The starting design is a 124-residue nanobody that sits against the strands of the B5 domain of the phenylalanine–tRNA ligase beta subunit from Trichormus variabilis, using its framework as well as its CDR loops. Every structure and binding change described here is a computational prediction, not an observation.

Target: TWSRSIFLRLDRVNEVLGPINVGETGELEAKDVERTLTALGCELTPAGEGTWNVSVPPYRYRDLEREIDLIEEVARLYGYDNFCD

Starting design: EVQLLESGGGEVQPGGSLRLSCAASGFTLSSNYLSWYRQAPGKQREWVSTIDGGGTIQYAESVKGRFTISRDNAKNTLYLQMSSLRAEDTAVYYCARLGDSYSPDGPYYNGMVWGQGTLVTVKP

Predicted starting complex, target first:
């Protein structure tokens, strides 16, 4: 059965989104990525430290095609107000 | 048909070594992200090691320094060399090809491809 998966890296998430103004570390942690994308309906399989194979739900295939698309969804679901300027 | 077939599992004493093999058919290993996972009875499947398309390797902290992932492109086979084995390494070991929208074989895979698993038992 055909399905879409996207390789996602935590360090790329933080590189793209920049620092957050909440929490102790000032950056997103693996649990934040897992929480947000799981809530979106994605299935995350660890593929390395801070790295996942992300299975995209079929109704999102048209707009979740690349790693950057997942990163944007993490930001949206985490909440844009939580990021520094 | 894309398939992965693990072998090389067995019973070993603590401190021992085993080499697991994962023969691939239906695709070429050389450009794919390839991983080993393991699942102990009653536990969730856990990631062990990944070798990416460019040959960059990562290991779970629990196996770092003891396990070595490698591939032989001529034989289309992925390996996991395990040494200094411990009781907690007892599990069914699975190899996997990770899904990717931009794989060398086309823009879409049929998701992750799993092998059937091979049992490793470390006994006192």
């Amino acid at each position: 059965t055909w399905s879409r998966s996207i390789f996602l890296r935590l360090d790329r998430v933080n590189e793209v989104l920049g620092p957050i103004n909440v929490g102790e570390t000032g950056e997103l942690e693996a649990k934040d990525v897992e929480r947000t994308l799981t809530a979106l309906g994605c299935e995350l399989t660890p593929a390395g430290e801070g790295t996942w194979n992300v299975s995209v739900p079929p109704y999102r295939y048209r707009d979740l095609e690349r790693e950057i698309d997942l990163i944007e969804e993490v930001a949206r679901l985490y909440g844009y107000d939580n990021f520094c300027d | 048909e894309v398939q992965l077939l693990e072998s090389g599992g067995g019973e070993v004493q603590p401190g021992g070594s085993l080499r697991l093999s994962c023969a691939a058919s239906g695709f070429t290993l050389s450009s794919n992200y390839l991983s080993w996972y393991r699942q102990a009875p009653g536990k969730q499947r856990e990631w062990v090691s990944t070798i990416d398309g460019g040959g960059t390797i990562q290991y779970a902290e629990s196996v770092k320094g003891r396990f070595t992932i490698s591939r032989d492109n001529a034989k289309n086979t992925l390996y996991l060399q395990m040494s200094s084995l411990r009781a907690e390494d007892t599990a069914v070991y699975y190899c996997a090809r990770l899904g990717d929208s931009y794989s060398p074989d086309g823009p879409y895979y049929n998701g992750m491809v799993w092998g059937q698993g091979t049992l490793v038992t470390v006994k006192p």

Residues are numbered sequentially along each chain, not by an antibody scheme. The binder's framework residues Y37 and W47 cover target T45 through G48, while binder Y37, T50 and Q58 hydrogen-bond to the target backbone at P46, A47 and E49, respectively. In CDR1, Y33 rests on target F7. CDR3 adds L98 against target A47, G99 at target N53, Y108 against target R4, and M112 across target T45 and N53.

Trial 1 is Q58N+G99L. Binder Q58, in CDR2, hydrogen-bonds to the backbone of target E49, and the backbone of binder G99 bonds to target N53. Bearing these replacements, the binder is predicted to bind far less strongly. No reliable pose emerges. Asparagine may be too short, or leucine too bulky, but the pair cannot tell us which.

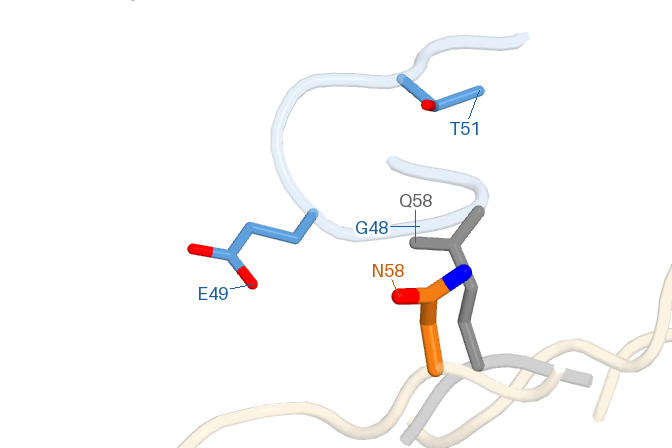
Q58N near target G48, E49 and T51, with the old side chain in gray, the new one in orange and target residues in blue. The close-ups each come from a single predicted structure, whose polar contacts are dashed; the description keeps to bonds found in a majority of the models.

Trial 2 is T50W+Y109E. In CDR2, T50 bonds to the backbone of target A47, while Y109 in CDR3 only grazes target W2 and S3. The variant is expected to bind less tightly than the current lead. Its placement is uncertain. Tryptophan removes threonine's hydroxyl and demands much more room, though the glutamate could also contribute.

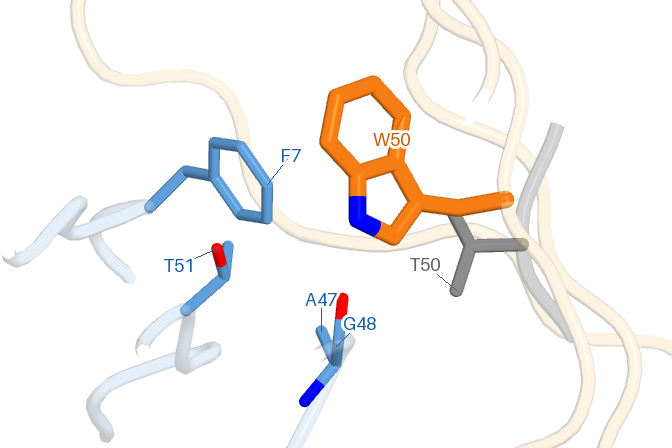
T50W beside target F7, A47, G48 and T51.

Trial 3, Y102R, changes a CDR3 tyrosine that has no lasting contact with the target. Swapping in arginine leaves an equally good binder in the prediction. The arginine finds no steady partner either, which probably explains the tie, and it is not kept.

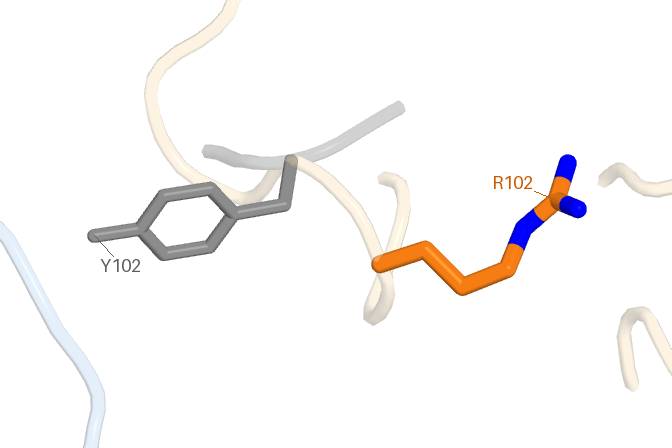
Y102R, with the old binder laid onto the new pose and no target residue close enough to draw.

Trial 4 is G99D alone, at the glycine whose backbone bonds to target N53. With aspartate there, the binder is computed to bind far less strongly. It has no convincing pose. Glycine allows close approach and unusual backbone angles, and this contact may need one or both.

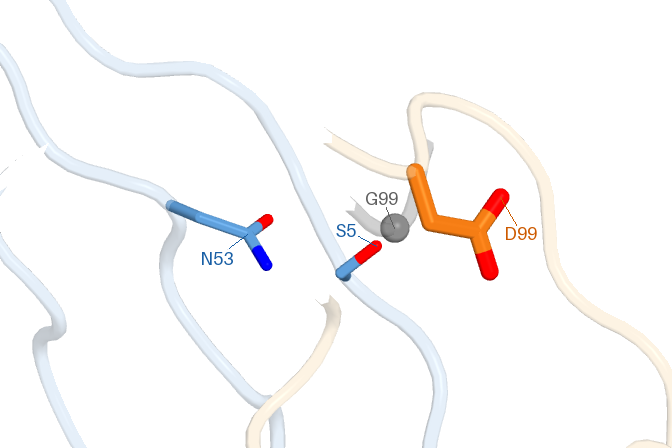
G99D near target S5 and N53.

Trial 5, Q58H, replaces the glutamine that reaches the backbone of target E49. The variant is predicted to bind far less tightly than the current lead. No dependable pose remains. Histidine can form hydrogen bonds, but its rigid ring probably cannot place them where the longer, flexible glutamine does.

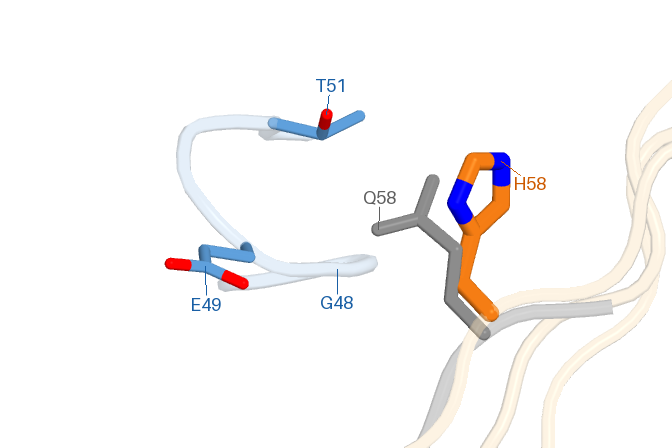
Q58H near target G48, E49 and T51.

Trial 6 is N110Y+M112N, both in CDR3. Binder N110 brushes target W2 and S3, and binder M112 lies on target T45 and N53. Swapping in the pair leaves predicted binding about the same. The pose shifts: the new tyrosine meets target R66, and the new asparagine hydrogen-bonds to target S5 and N53. Binder Y33 gains target R9, while binder Y37 loses target T45. Gains and losses seem to cancel, and the starting design remains the current lead.

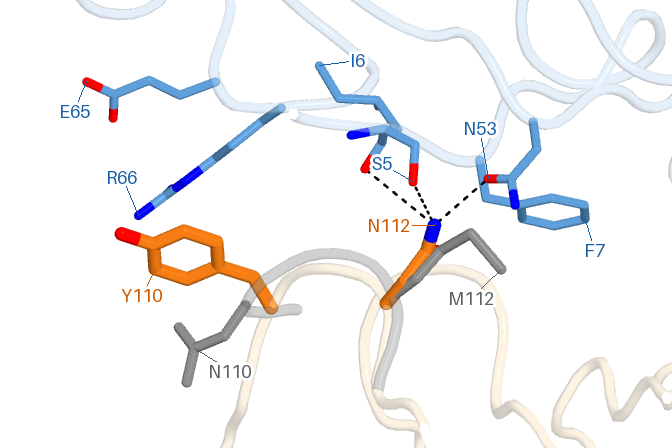
N110Y+M112N among target S5, I6, F7, N53, E65 and R66, with the old binder laid onto the new pose.

Trial 7, T50F, changes only the threonine bonded to the backbone of target A47. Bearing phenylalanine, the binder is expected to bind far less strongly. It cannot be placed with confidence. As with tryptophan, a large ring lacking the hydroxyl likely fits poorly so close to the target backbone.

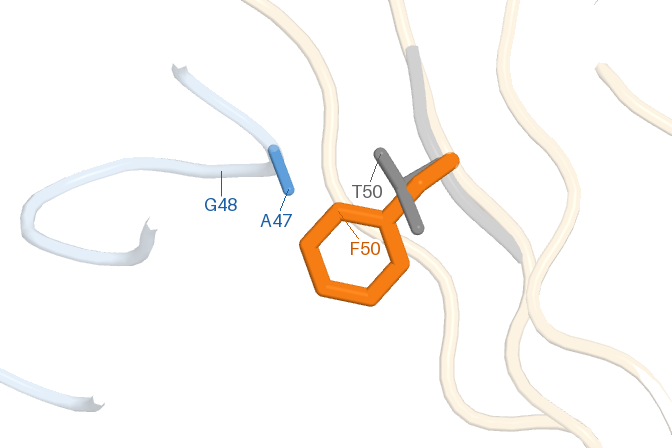
T50F beside target A47 and G48, with the variant laid onto the earlier design's pose.

Trial 8 is S103G+Y108R, in CDR3. Binder S103 has no steady partner, and binder Y108 leans on target R4. The variant is predicted to bind more tightly than the current lead, and both replacements carry forward. Neither new residue holds a lasting contact, so the contacts do not explain the gain. Glycine might let the loop settle differently.

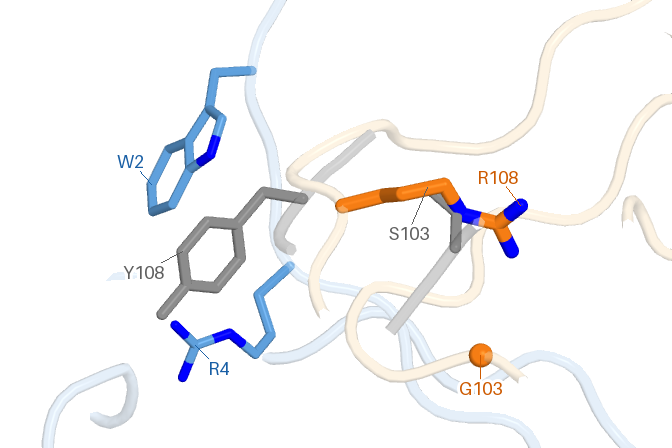
S103G+Y108R, shown with target W2 and R4.

Trial 9 is L98F+D100Q, on either side of binder G99. In the current lead, L98 nestles against target F7 and A47, and D100 skims target S5. Swapping in the pair gives a much weaker binder in the prediction. There is no trustworthy pose to inspect. Phenylalanine may overfill the space that suits leucine, although the lost aspartate could matter too.

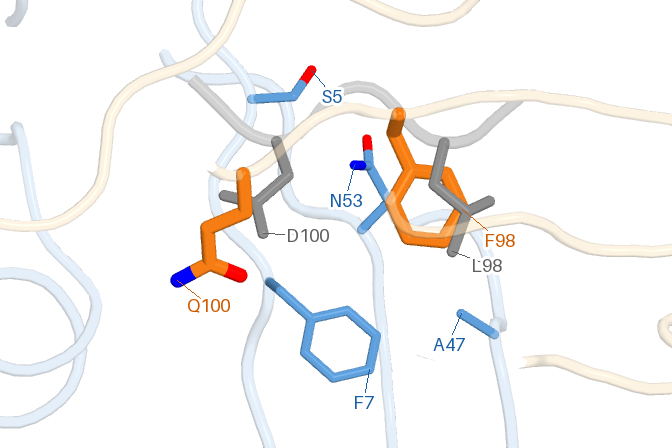
L98F+D100Q near target S5, F7, A47 and N53.

Trial 10 is Y102D. In the current lead, this tyrosine now lies against target E65 and R66. With aspartate, the binder is computed to bind more strongly, and it becomes the current lead. The aspartate only grazes target R66, while binder T50 gains contact with target F7. A negative charge may suit the nearby arginine, or a smaller side chain may let the binder seat better. The earlier tie with Y102R came when this position was not engaging the target.

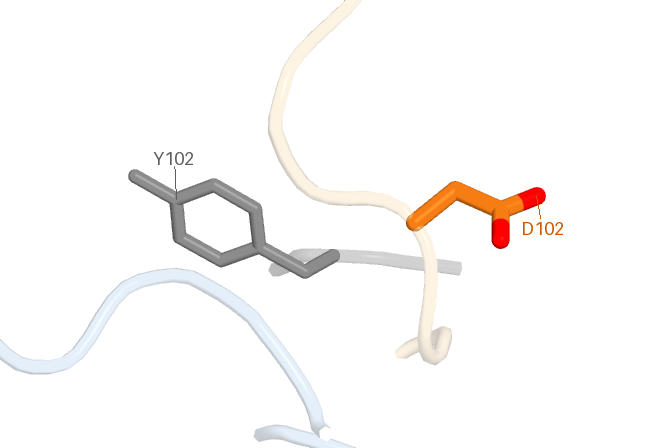
Y102D, with the old binder laid onto the new pose and no target residue near enough to show.

Trial 11 is Q58S. The glutamine now hydrogen-bonds to target T51 as well as the backbone of target E49. The variant is expected to bind less tightly than the current lead. Serine makes neither bond and just brushes target A47. Binder T50 also loses target F7, and a new salt bridge from binder D102 to target R66 apparently cannot compensate. Serine, like asparagine, probably lacks the reach.

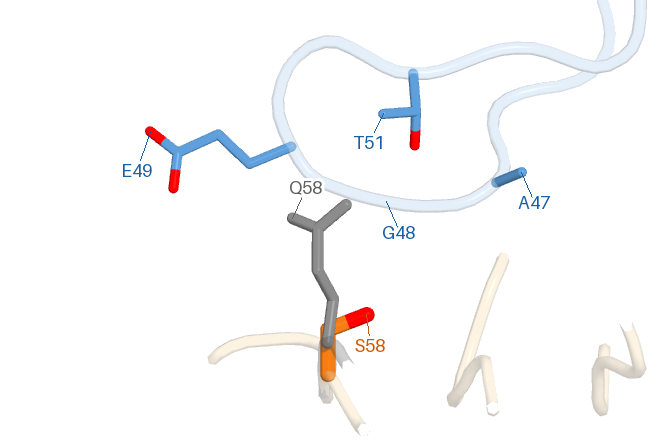
Q58S near target A47, G48, E49 and T51.

Trial 12 is Y33P+R108E. Binder Y33 rests on target F7, and binder R108 has no regular contact. Swapping in both leaves a stronger predicted binder, which takes over as the current lead. Proline still lies against target F7, and glutamate lightly touches target W2. Proline's compact ring can stack well on an aromatic face, and glutamate may be more welcome than arginine in the vicinity of target R4. Neither replacement can be credited alone.

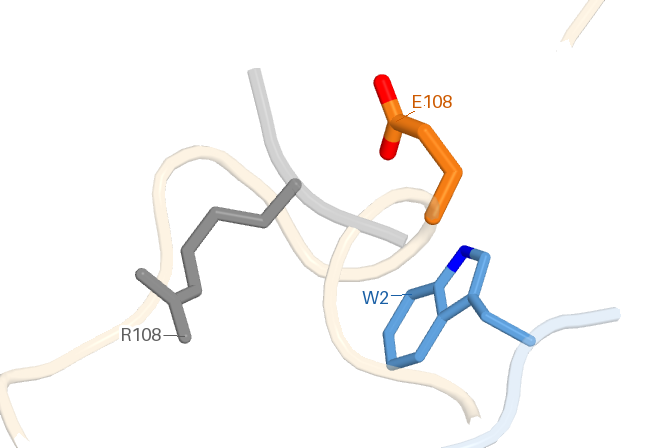
R108E near target W2, with the old binder laid onto the new pose.

Trial 13 is S35L+P104V. In CDR1, S35 just reaches target A47, while P104 in CDR3 skims target R4 and E65. Bearing these replacements, the binder is predicted to bind far less strongly. No clear pose is found. Leucine might crowd the target strand, or losing proline might unsettle CDR3, so a light contact need not mean room to spare.

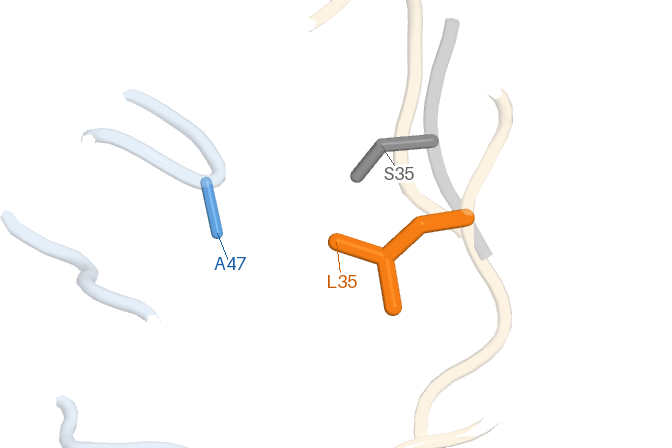
S35L beside target A47.

Trial 14, G99L+G103E, replaces two CDR3 glycines. The first bonds through its backbone to target N53, and the second brushes target E65 and R66. The variant is computed to bind far less tightly than the current lead. The leucine's backbone bonds to that of target F7 instead, the glutamate has no steady partner, and binder N110 gains contact with target W2. The lost bond to target N53 is a plausible cause, consistent with the other replacements of binder G99, though G103E may add to the cost.

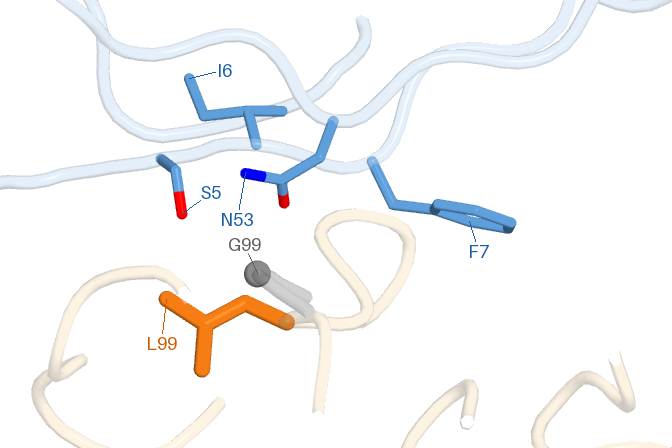
G99L near target S5, I6, F7 and N53.

Trial 15 is P33Y+D100Y. Binder P33 sits on target F7, and binder D100 grazes target S5, I6 and F7. Swapping in two tyrosines leaves a far weaker binder in the prediction. Both keep their predecessors' contacts, but other binder residues let go: D52 of target F7, Q58 of target G48, and S101 of its hydrogen bond to the target F7 backbone. The added bulk may be prying the surfaces apart.

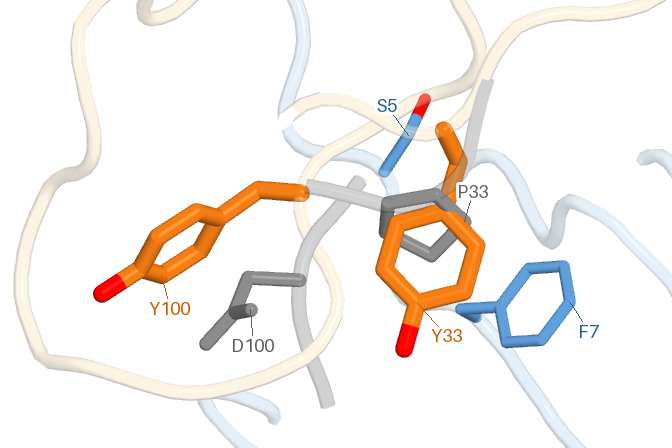
P33Y+D100Y beside target S5 and F7.

Trial 16 is P33K+M112L, changing the proline on target F7 and the methionine across target T45 and N53. With this pair, the binder is expected to bind less strongly. Lysine still meets target F7. Leucine keeps target N53 and adds a hydrogen bond from its backbone to target S5, but gives up target T45. Binder T50 and D52 lose target F7, and binder Q58 loses target G48. Looser packing is the likely cost, and either replacement could cause it.

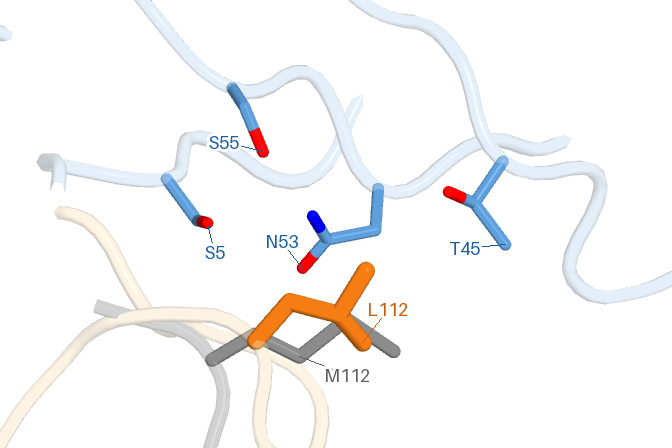
M112L near target S5, T45, N53 and S55.

The best design overall comes from trial 12. It carries Y33P+Y102D+S103G+Y108E relative to the start, has a confidently modelled interface, and is predicted to bind far more strongly than the starting design.

Final design: EVQLLESGGGEVQPGGSLRLSCAASGFTLSSNPLSWYRQAPGKQREWVSTIDGGGTIQYAESVKGRFTISRDNAKNTLYLQMSSLRAEDTAVYYCARLGDSDGPDGPEYNGMVWGQGTLVTVKP

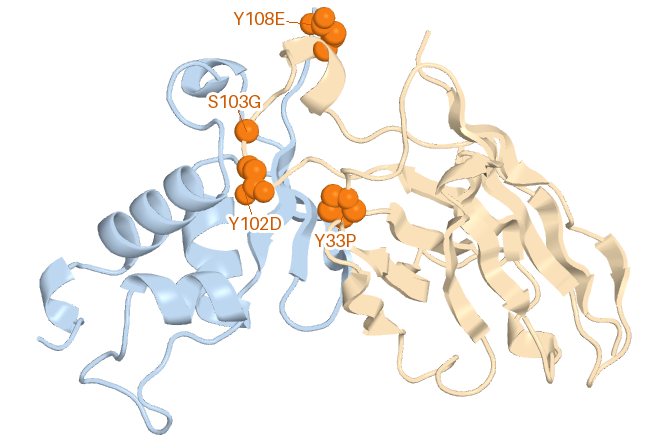
The whole final complex, with the target in pale blue, the binder in pale orange and side chains that differ from the start as orange spheres.

The predictions favor a binder that grips the target's exposed backbone from P46 to E49. On the binder, that means aromatic Y37 and W47 for packing and hydrogen bonds, a small hydroxyl-bearing threonine at 50, and glutamine's reach at 58. Target F7 is best surrounded by modestly sized side chains, here binder P33, T50, D52 and L98. In CDR3, the predictions favor glycine at 99 for the bond to target N53 and flexible methionine at 112 across target T45 and N53, although asparagine there is tolerated alongside N110Y. Binder S101 bonds to the backbones of target F7 and E67, and binder N110 pairs its backbone with that of target S5.

At the binder's edge, aspartate is favored at 102, while glycine at 103 and glutamate at 108, like proline at 33, are supported only as members of pairs. The predictions argue against aromatic rings at binder position 50, shorter or more rigid residues at 58, and giving up glycine at 99. Paired replacements also suggest, less firmly, avoiding extra bulk at binder positions 33, 35, 98 and 100.